# Fitting a nanobody to NifZ

This site on the nitrogen fixation protein NifZ, from Rhodanobacteraceae, sets charged aspartates beside oily side chains on a surface built largely of strands. Both kinds of group must give up water when a binder, here a nanobody, settles over them. Every structure and binding effect described here comes from computation, not experiment.

Target sequence: MSGSPIKARLIAEIPVERVDFASGEGAAWPVIGDIVELDQGFTGPNGQPMGMVVCFNDDRSVRWAADVLDSEIELLS

Starting nanobody: QVQLVESGGGSAQPGGSLRLSCAVSGSTSNILSLGWFRQAPGKQRELVARIYRLGGSINYADSVKGRFTISRDNGWNTVYLQSNSLKPEDSAVYYCNVRKLDSSGTIIYSYWGQGTQVTVSS

Folding the sequences together gives this model.
């Protein structure tokens, strides 16, 4: 099986209505520059490619999770 | 662990209606979102409608807005898709999806049902 998760950087602000989860206070919310792991891809509301992503804290607890457009992230190699 | 069972699919005429149901069994604690996706042969899975627990927002595919309505019961045990004004392009296997945070807060699970076929005659 593939061992390493696919990682990306958030490069655009995402609407709050697409956030599945954010831990704690406002500092936990998505911020441009956050590193995320891609879970699953799908076709979004207007036919554009999207993915389910998860951002982790340093201790590997989930910081936030959301649905993002492919154009809102930049793959990291 | 969570199990998802879809029902309510079948054949319809253009302009008809179907009501899809998804029964969510097992622990429903820490459910983050519930939704419907669909997949036609040879195509990528497409979001149809999704309810996010945080904020209560609902996201619909543009192609179904005004025709389909997603809803759920208070306990998050059942999610519904009322599918009105059906068109041949709505034909697909419809899947229920649940995203859930594990009790340790370190894993997000994405659960999928086995799907229910919707066929709208052309």
């Amino acid at each position: 099986m593939s061992g390493s998760p696919i990682k990306a950087r958030l490069i655009a602000e995402i609407p709050v209505e697409r956030v599945d989860f954010a831990s704690g206070e406002g500092a936990a919310w998505p911020v441009i520059g956050d590193i995320v792991e891609l879970d699953q891809g799908f076709t979004g509301p207007n036919g554009q490619p999207m993915g389910m992503v998860v951002c982790f804290n340093d201790d590997r607890s989930v910081r936030w999770a959301a649905d993002v457009l492919d154009s809102e992230i930049e793959l990291l190699s | 662990q969570v199990q998802l069972v879809e029902s309510g699919g079948g054949s319809a005429q253009p302009g008809g209606s179907l009501r899809l149901s998804c029964a969510v069994s097992g622990s429903t604690s820490n459910i983050l979102s519930l939704g419907w996706f669909r997949q036609a042969p040879g195509k990528q899975r497409e979001l149809v409608a999704r309810i996010y627990r945080l904020g209560g927002s609902i996201n619909y595919a543009d192609s179904v807005k005004g025709r389909f309505t997603i809803s759920r019961d208070n306990g998050w045990n059942t999610v519904y898709l009322q599918s009105n004004s059906l068109k041949p392009e709505d034909s697909a296997v419809y899947y229920c999806n649940v995203r859930k945070l594990d009790s340790s807060g370190t894993i997000i699970y994405s659960y999928w049902g086995q799907g229910t076929q919707v066929t709208v005659s052309s």

Numbering runs sequentially along each chain rather than following an antibody scheme. Mutations are always in the binder, and each mutant is made from and compared with the baseline, the best design so far.

## 1. Y52S+N59G

Does Y52S+N59G raise, lower or preserve binding?

Prediction: It lowers it sharply.

In CDR2, Y52 lies against target R18, D20 and D67 and hydrogen-bonds to D67. Serine only grazes the aspartates, while position 59 is peripheral before and after. The binder shifts, gaining some contacts, but its L32 and S33 let go of target D20. Losing the ring may matter most, though neither mutation is tested alone.

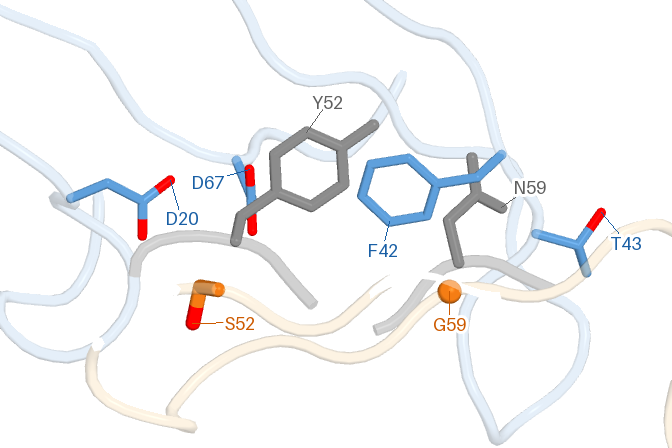
Y52S+N59G near target D20, F42, T43 and D67, with the old binder laid onto the new pose, old side chains gray, new ones orange and target residues blue. Here and below, any dashes link polar atoms that lie close in one sampled model; the text goes by what most predictions agree on, which may be fewer bonds.

## 2. L32I+I107L

Is the L32I+I107L version a better binder than the baseline?

Prediction: No, they are on par.

Isoleucine at CDR1 position 32 keeps leucine's contacts with target D20 and F21, and CDR3 position 107 still just brushes target V62. Binder S110 loses its hydrogen bond to target Q40 at no evident cost. Both swaps preserve size and hydrophobicity, which probably explains the tolerance.

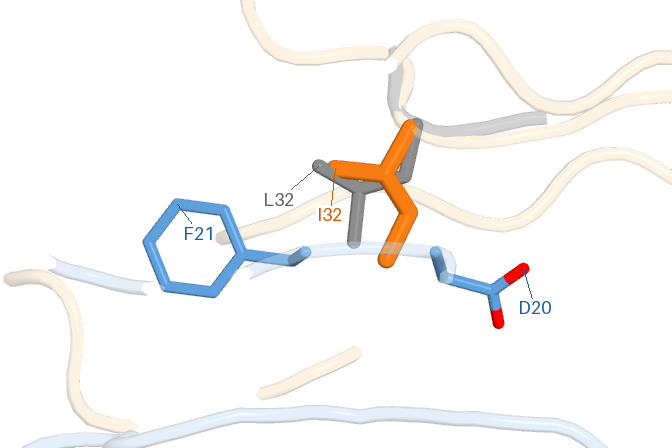
L32I beside target D20 and F21.

## 3. Y52G

How does Y52G affect this binder?

Prediction: It probably falls far below the baseline.

Glycine removes the side chain that meets target R18, D20 and D67, and the binder can no longer be placed reliably. An empty space and a more flexible CDR2 are both plausible causes.

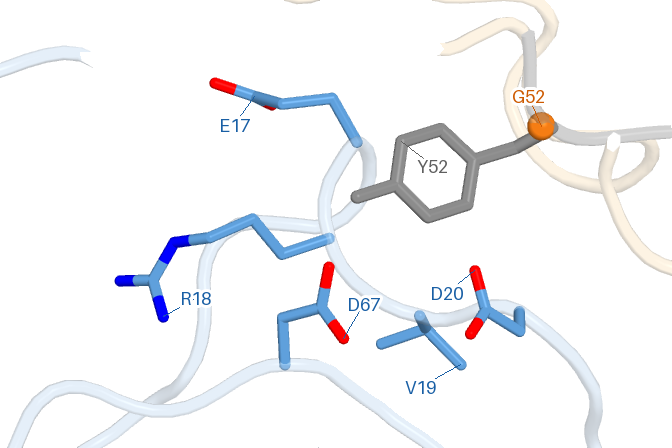
Y52G with target E17, R18, V19, D20 and D67.

## 4. R99W

Does R99W sacrifice binding strength?

Prediction: Yes, strength is sacrificed.

In CDR3, R99 forms salt bridges with target D20 and D39 and rests against M52. Tryptophan touches these same residues and extends to target V53, V54, A65 and A66, but carries no charge. Wider contact apparently cannot make up for covering carboxylates without a positive partner.

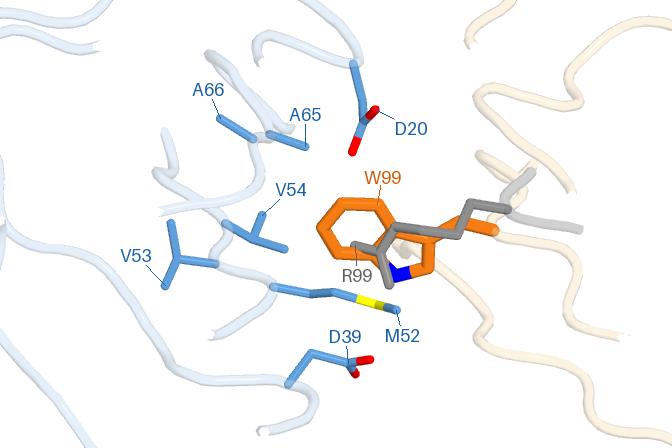
R99W among target D20, D39, M52, V54 and A65.

## 5. G105S

Would G105S hurt the binder's grip on the target?

Prediction: No, binding should hold steady.

This CDR3 position hydrogen-bonds to target V62 backbone to backbone. Serine keeps that bond, and its small side chain seems to add little.

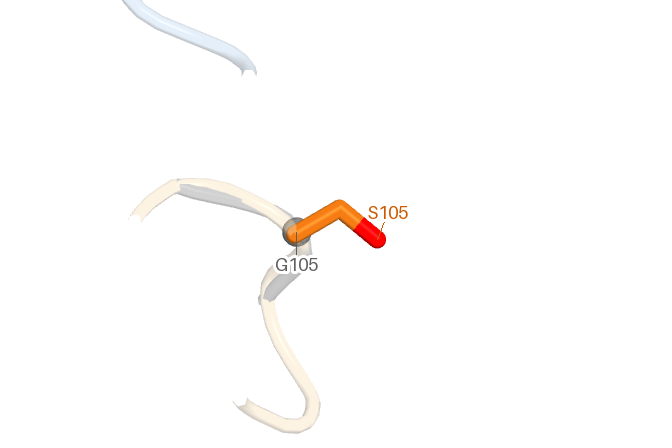
G105S, with no target residue close enough to be drawn.

## 6. L54V+S110Y

True or false: L54V+S110Y boosts affinity.

Prediction: False; affinity goes down.

In CDR2, L54 nestles against target V19, F21 and W29, which the shorter valine no longer reaches consistently. In CDR3, tyrosine trades S110's hydrogen bond to target Q40 for contact with D39 and M52. Binder R99 switches from target D39 to D67, and binder R50 loses its salt bridge to D20. Lost hydrophobic contact and disturbed charge pairing could each contribute.

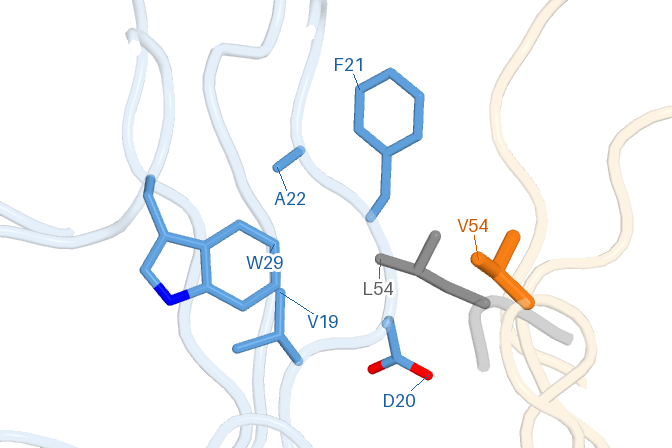
L54V facing target V19, F21 and W29.

## 7. L54F+L101N

Does L54F+L101N strengthen binding, weaken it or leave it unchanged?

Prediction: It weakens it greatly.

Both leucines touch target F21, with L101 in CDR3 also meeting target V62. The mutant has no dependable binding geometry. Phenylalanine may crowd its site, and asparagine is a polar replacement in an oily spot, but their effects cannot be separated.

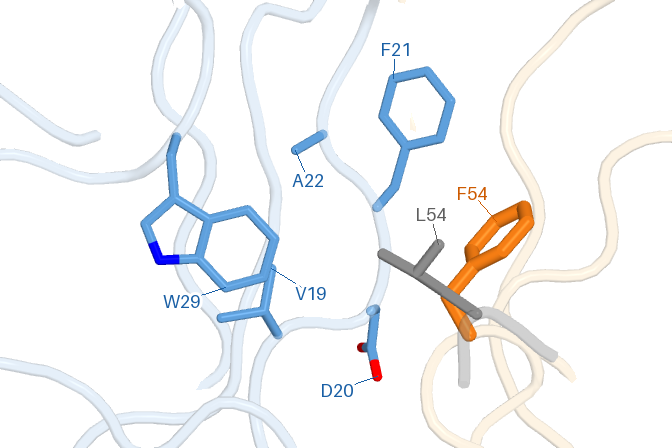
L54F near target V19, F21 and W29.

## 8. L101F

Does the L101F version bind better than the baseline?

Prediction: No, it is a much poorer binder.

Phenylalanine still touches target F21 and V62, but other contacts give way. Binder G105 loses its backbone bond to target V62, I108 leaves target V54, and R50 loses its salt bridge to target D20. The rigid ring may push CDR3 out of place.

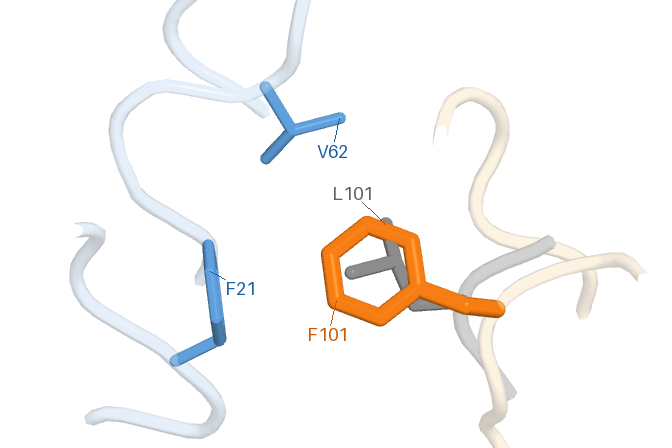
L101F beside target F21 and V62.

## 9. R50Y+I108A

How does R50Y+I108A compare with the baseline?

Prediction: It probably performs far worse.

Tyrosine removes the CDR2 charge that pairs with target D20 and D67, while alanine trims the CDR3 side chain covering target V54 and V62. No trustworthy arrangement of the complex emerges, and either loss could be responsible.

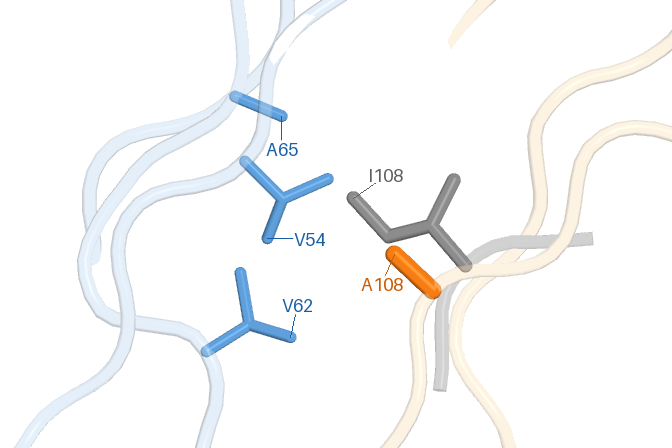
I108A with target V54, V62 and A65.

## 10. R50F+S57L

Is binding strength given up with R50F+S57L?

Prediction: Yes, strength falls.

Phenylalanine makes no lasting target contact in place of R50's salt bridges. Leucine at CDR2 position 57 still touches target E17 but lacks serine's hydrogen bond to its backbone. Binder R99 moves from target D39 to D67, apparently without making good these polar losses. Neither mutation can be blamed alone.

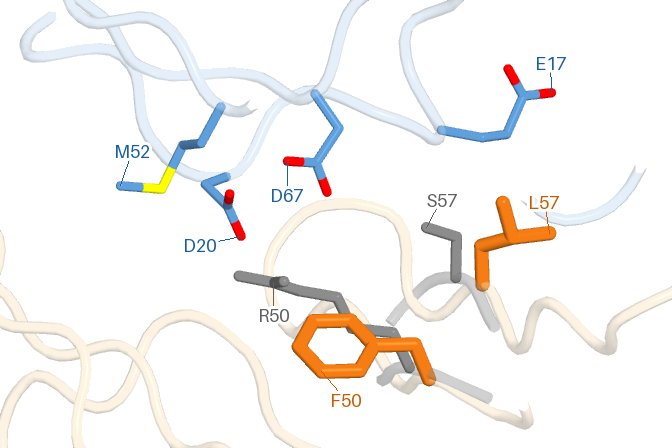
R50F+S57L with target E17, D20, M52 and D67.

## 11. Y52W+L54M

Would Y52W+L54M loosen the binder's grip?

Prediction: Yes, it should weaken binding severely.

Tryptophan enlarges the ring beside target D20 and D67, and methionine puts a more flexible chain where leucine meets target V19, F21 and W29. The binder's position becomes uncertain, so contacts offer no explanation. Crowding in CDR2 is one possibility.

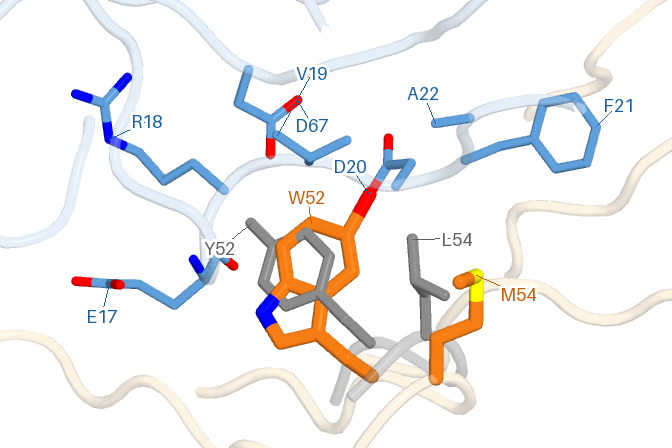
Y52W+L54M near target R18, V19, D20, F21 and D67.

## 12. Y52V

True or false: Y52V increases affinity.

Prediction: False; affinity stays about level.

Valine only skims target V19 and D20 and gives up tyrosine's hydrogen bond to D67. Binder L32 and S33 lose target D20, but R99 gains a salt bridge to D67, which may compensate. The ring is therefore dispensable in the model, although the contacts do not fully explain why valine fares so much better than the serine and glycine mutants.

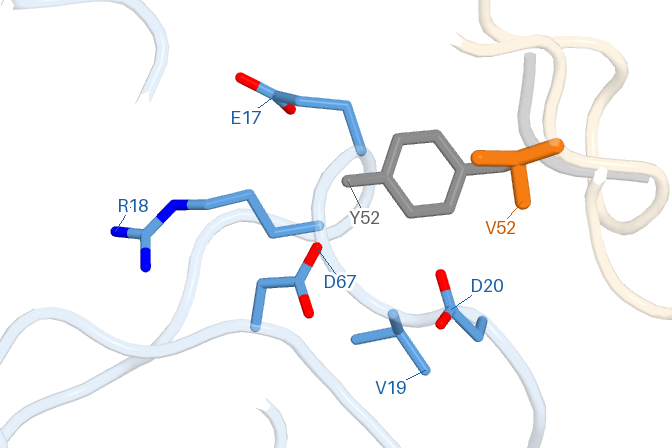
Y52V with target R18, V19, D20 and D67.

## 13. R99N

Does R99N raise binding, lower it or keep it level?

Prediction: It lowers it drastically.

Short, neutral asparagine can neither form arginine's salt bridges to target D20 and D39 nor match its reach toward M52. No reliable complex results. Together with R99W, this suggests that the position needs positive charge.

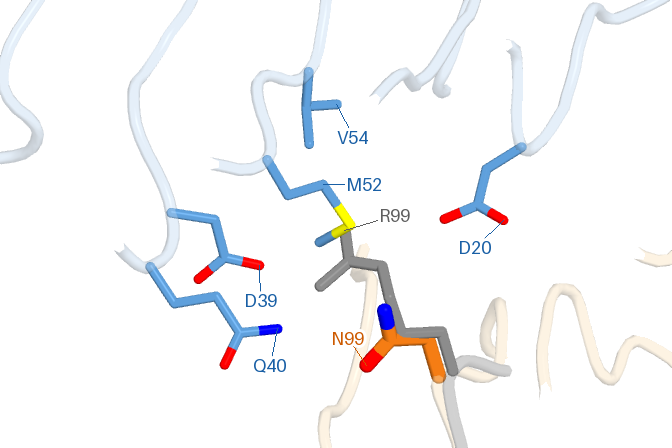
R99N near target D20, D39, Q40 and M52.

## 14. T28I

Is the T28I version the better binder?

Prediction: No, it is about even with the baseline.

Neither threonine nor isoleucine at this CDR1 position makes sustained contact with the target, so the added hydrophobic surface presumably has nothing to engage.

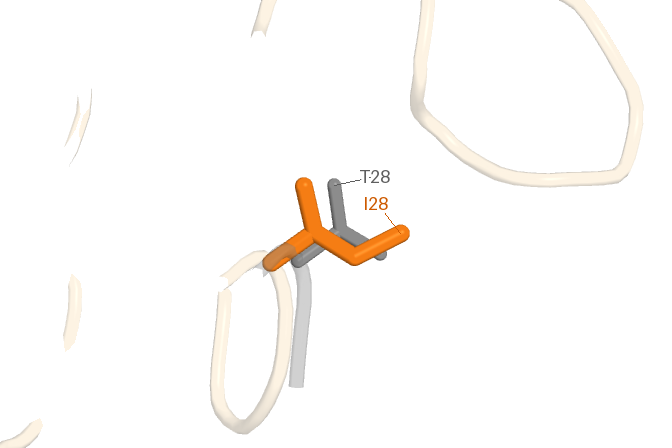
T28I, with no target residue near enough to be drawn.

## 15. L32D+G105S

What does L32D+G105S do to this binder?

Prediction: It probably leaves it far behind the baseline.

Aspartate at position 32 loses target F21 and stays against target D20, bringing like charges together. Serine keeps the backbone bond to target V62, though binder I108 loses that residue and S110 loses its bond to target Q40. Since G105S alone is neutral, L32D is the likely cause, through repulsion and lost hydrophobic contact.

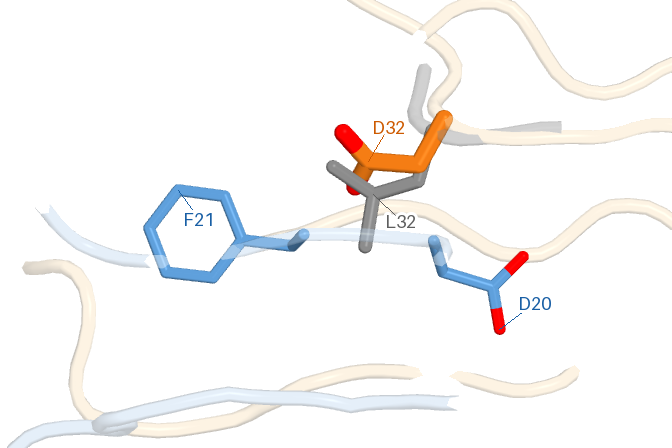
L32D beside target D20 and F21.

## 16. Y52R

Does Y52R cost binding strength?

Prediction: No, strength improves.

Where tyrosine hydrogen-bonds to target D67, arginine forms salt bridges with both D20 and D67. It also stays against target R18 and hydrogen-bonds to the backbone of E17. Binder L32 and S33 lose contact with D20, and R50 loses its salt bridge there, but the long, positive side chain seems to more than repay this. Y52R is carried forward as the baseline.

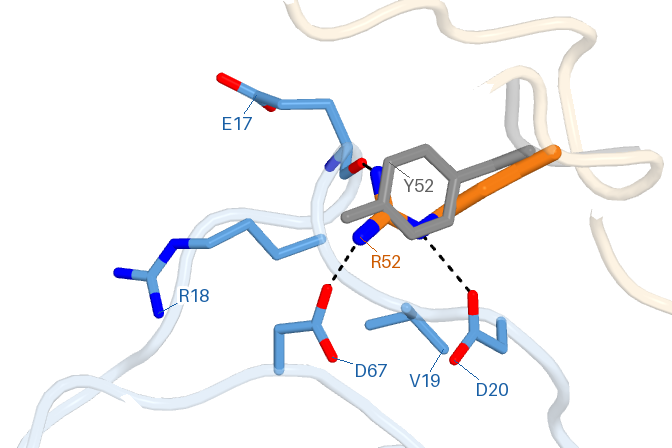
Y52R with target E17, R18, D20 and D67.

## 17. L101Y

Would L101Y hurt the new baseline's hold on the target?

Prediction: Yes, it should weaken binding greatly.

Tyrosine keeps target F21 but loses V62, whereas leucine touches both. As with phenylalanine, an aromatic ring appears to be the wrong shape for this spot, and the hydroxyl offers no evident rescue.

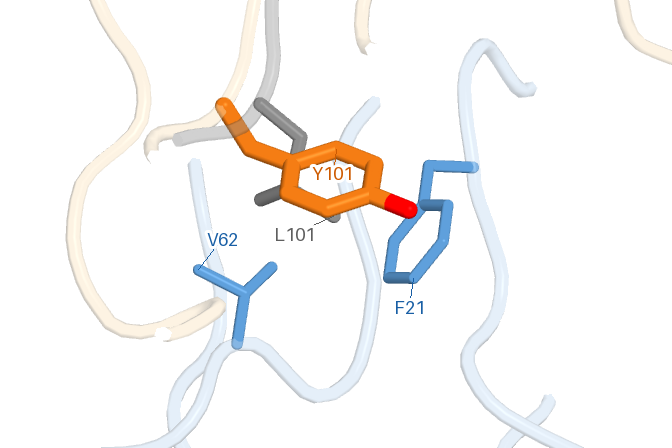
L101Y beside target F21 and V62.

## 18. R99K+S110V

True or false: R99K+S110V boosts affinity.

Prediction: True, affinity goes up.

Lysine keeps the positive charge and the contact with target M52, but pairs with D20 and D67 instead of D20 and D39. Valine exchanges serine's hydrogen bond to target Q40 for hydrophobic contact with M52. Binder S33 regains its bond to target D20, and I108 reaches target A65. Better charge placement and snugger packing may both help, and neither mutation can be credited alone. Both are carried forward.

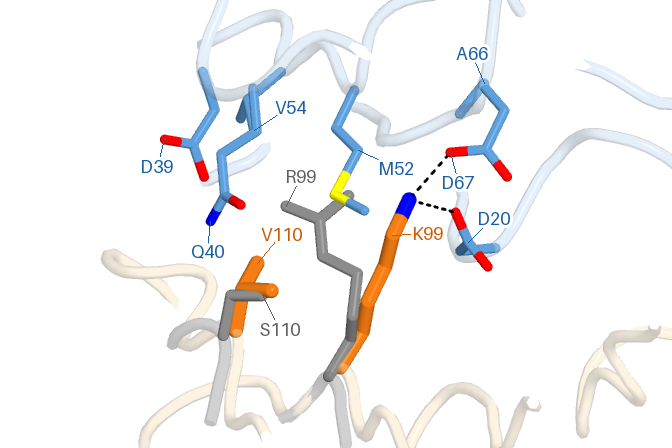
R99K+S110V among target D20, D39, Q40, M52 and D67.

## What this target wants from a binder

The best design overall is Y52R+R99K+S110V, predicted to bind far better than the starting nanobody, with a confidently modelled interface.

Final nanobody: QVQLVESGGGSAQPGGSLRLSCAVSGSTSNILSLGWFRQAPGKQRELVARIRRLGGSINYADSVKGRFTISRDNGWNTVYLQSNSLKPEDSAVYYCNVKKLDSSGTIIYVYWGQGTQVTVSS

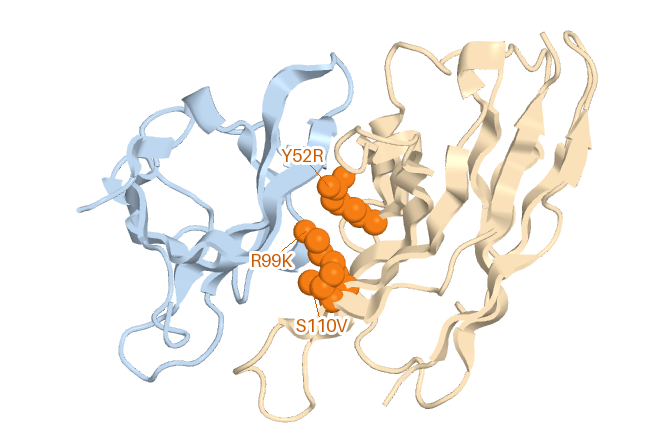
The final complex, with the target pale blue, the binder pale orange and the side chains that differ from the start as orange spheres.

The predictions favor long, positive side chains around target D20 and D67. Binder R52 and K99 pair with both, and R50 pairs with D67. Neutral replacements at 99 fare poorly, as do paired mutations that remove R50.

Around that charged center, they favor aliphatic side chains: leucine or isoleucine at binder position 32 against target F21, L54 against target V19, F21 and W29, and L101 against target F21 and V62. Binder I108 covers target V54, V62 and A65, and V110 meets target M52. The evidence for 54, 108 and 110 comes only from paired mutations.

The framework contributes too, though it is never varied. Binder F37 and L47 lie against target F42, W112 meets target Q40 and M52, and the backbones of R45 and L47 hydrogen-bond to target T43.

The predictions argue against an acid at binder position 32, glycine at 52, loss of charge at 99 and aromatic rings at 101. They reward matching charge and shape more than simply touching more of the target.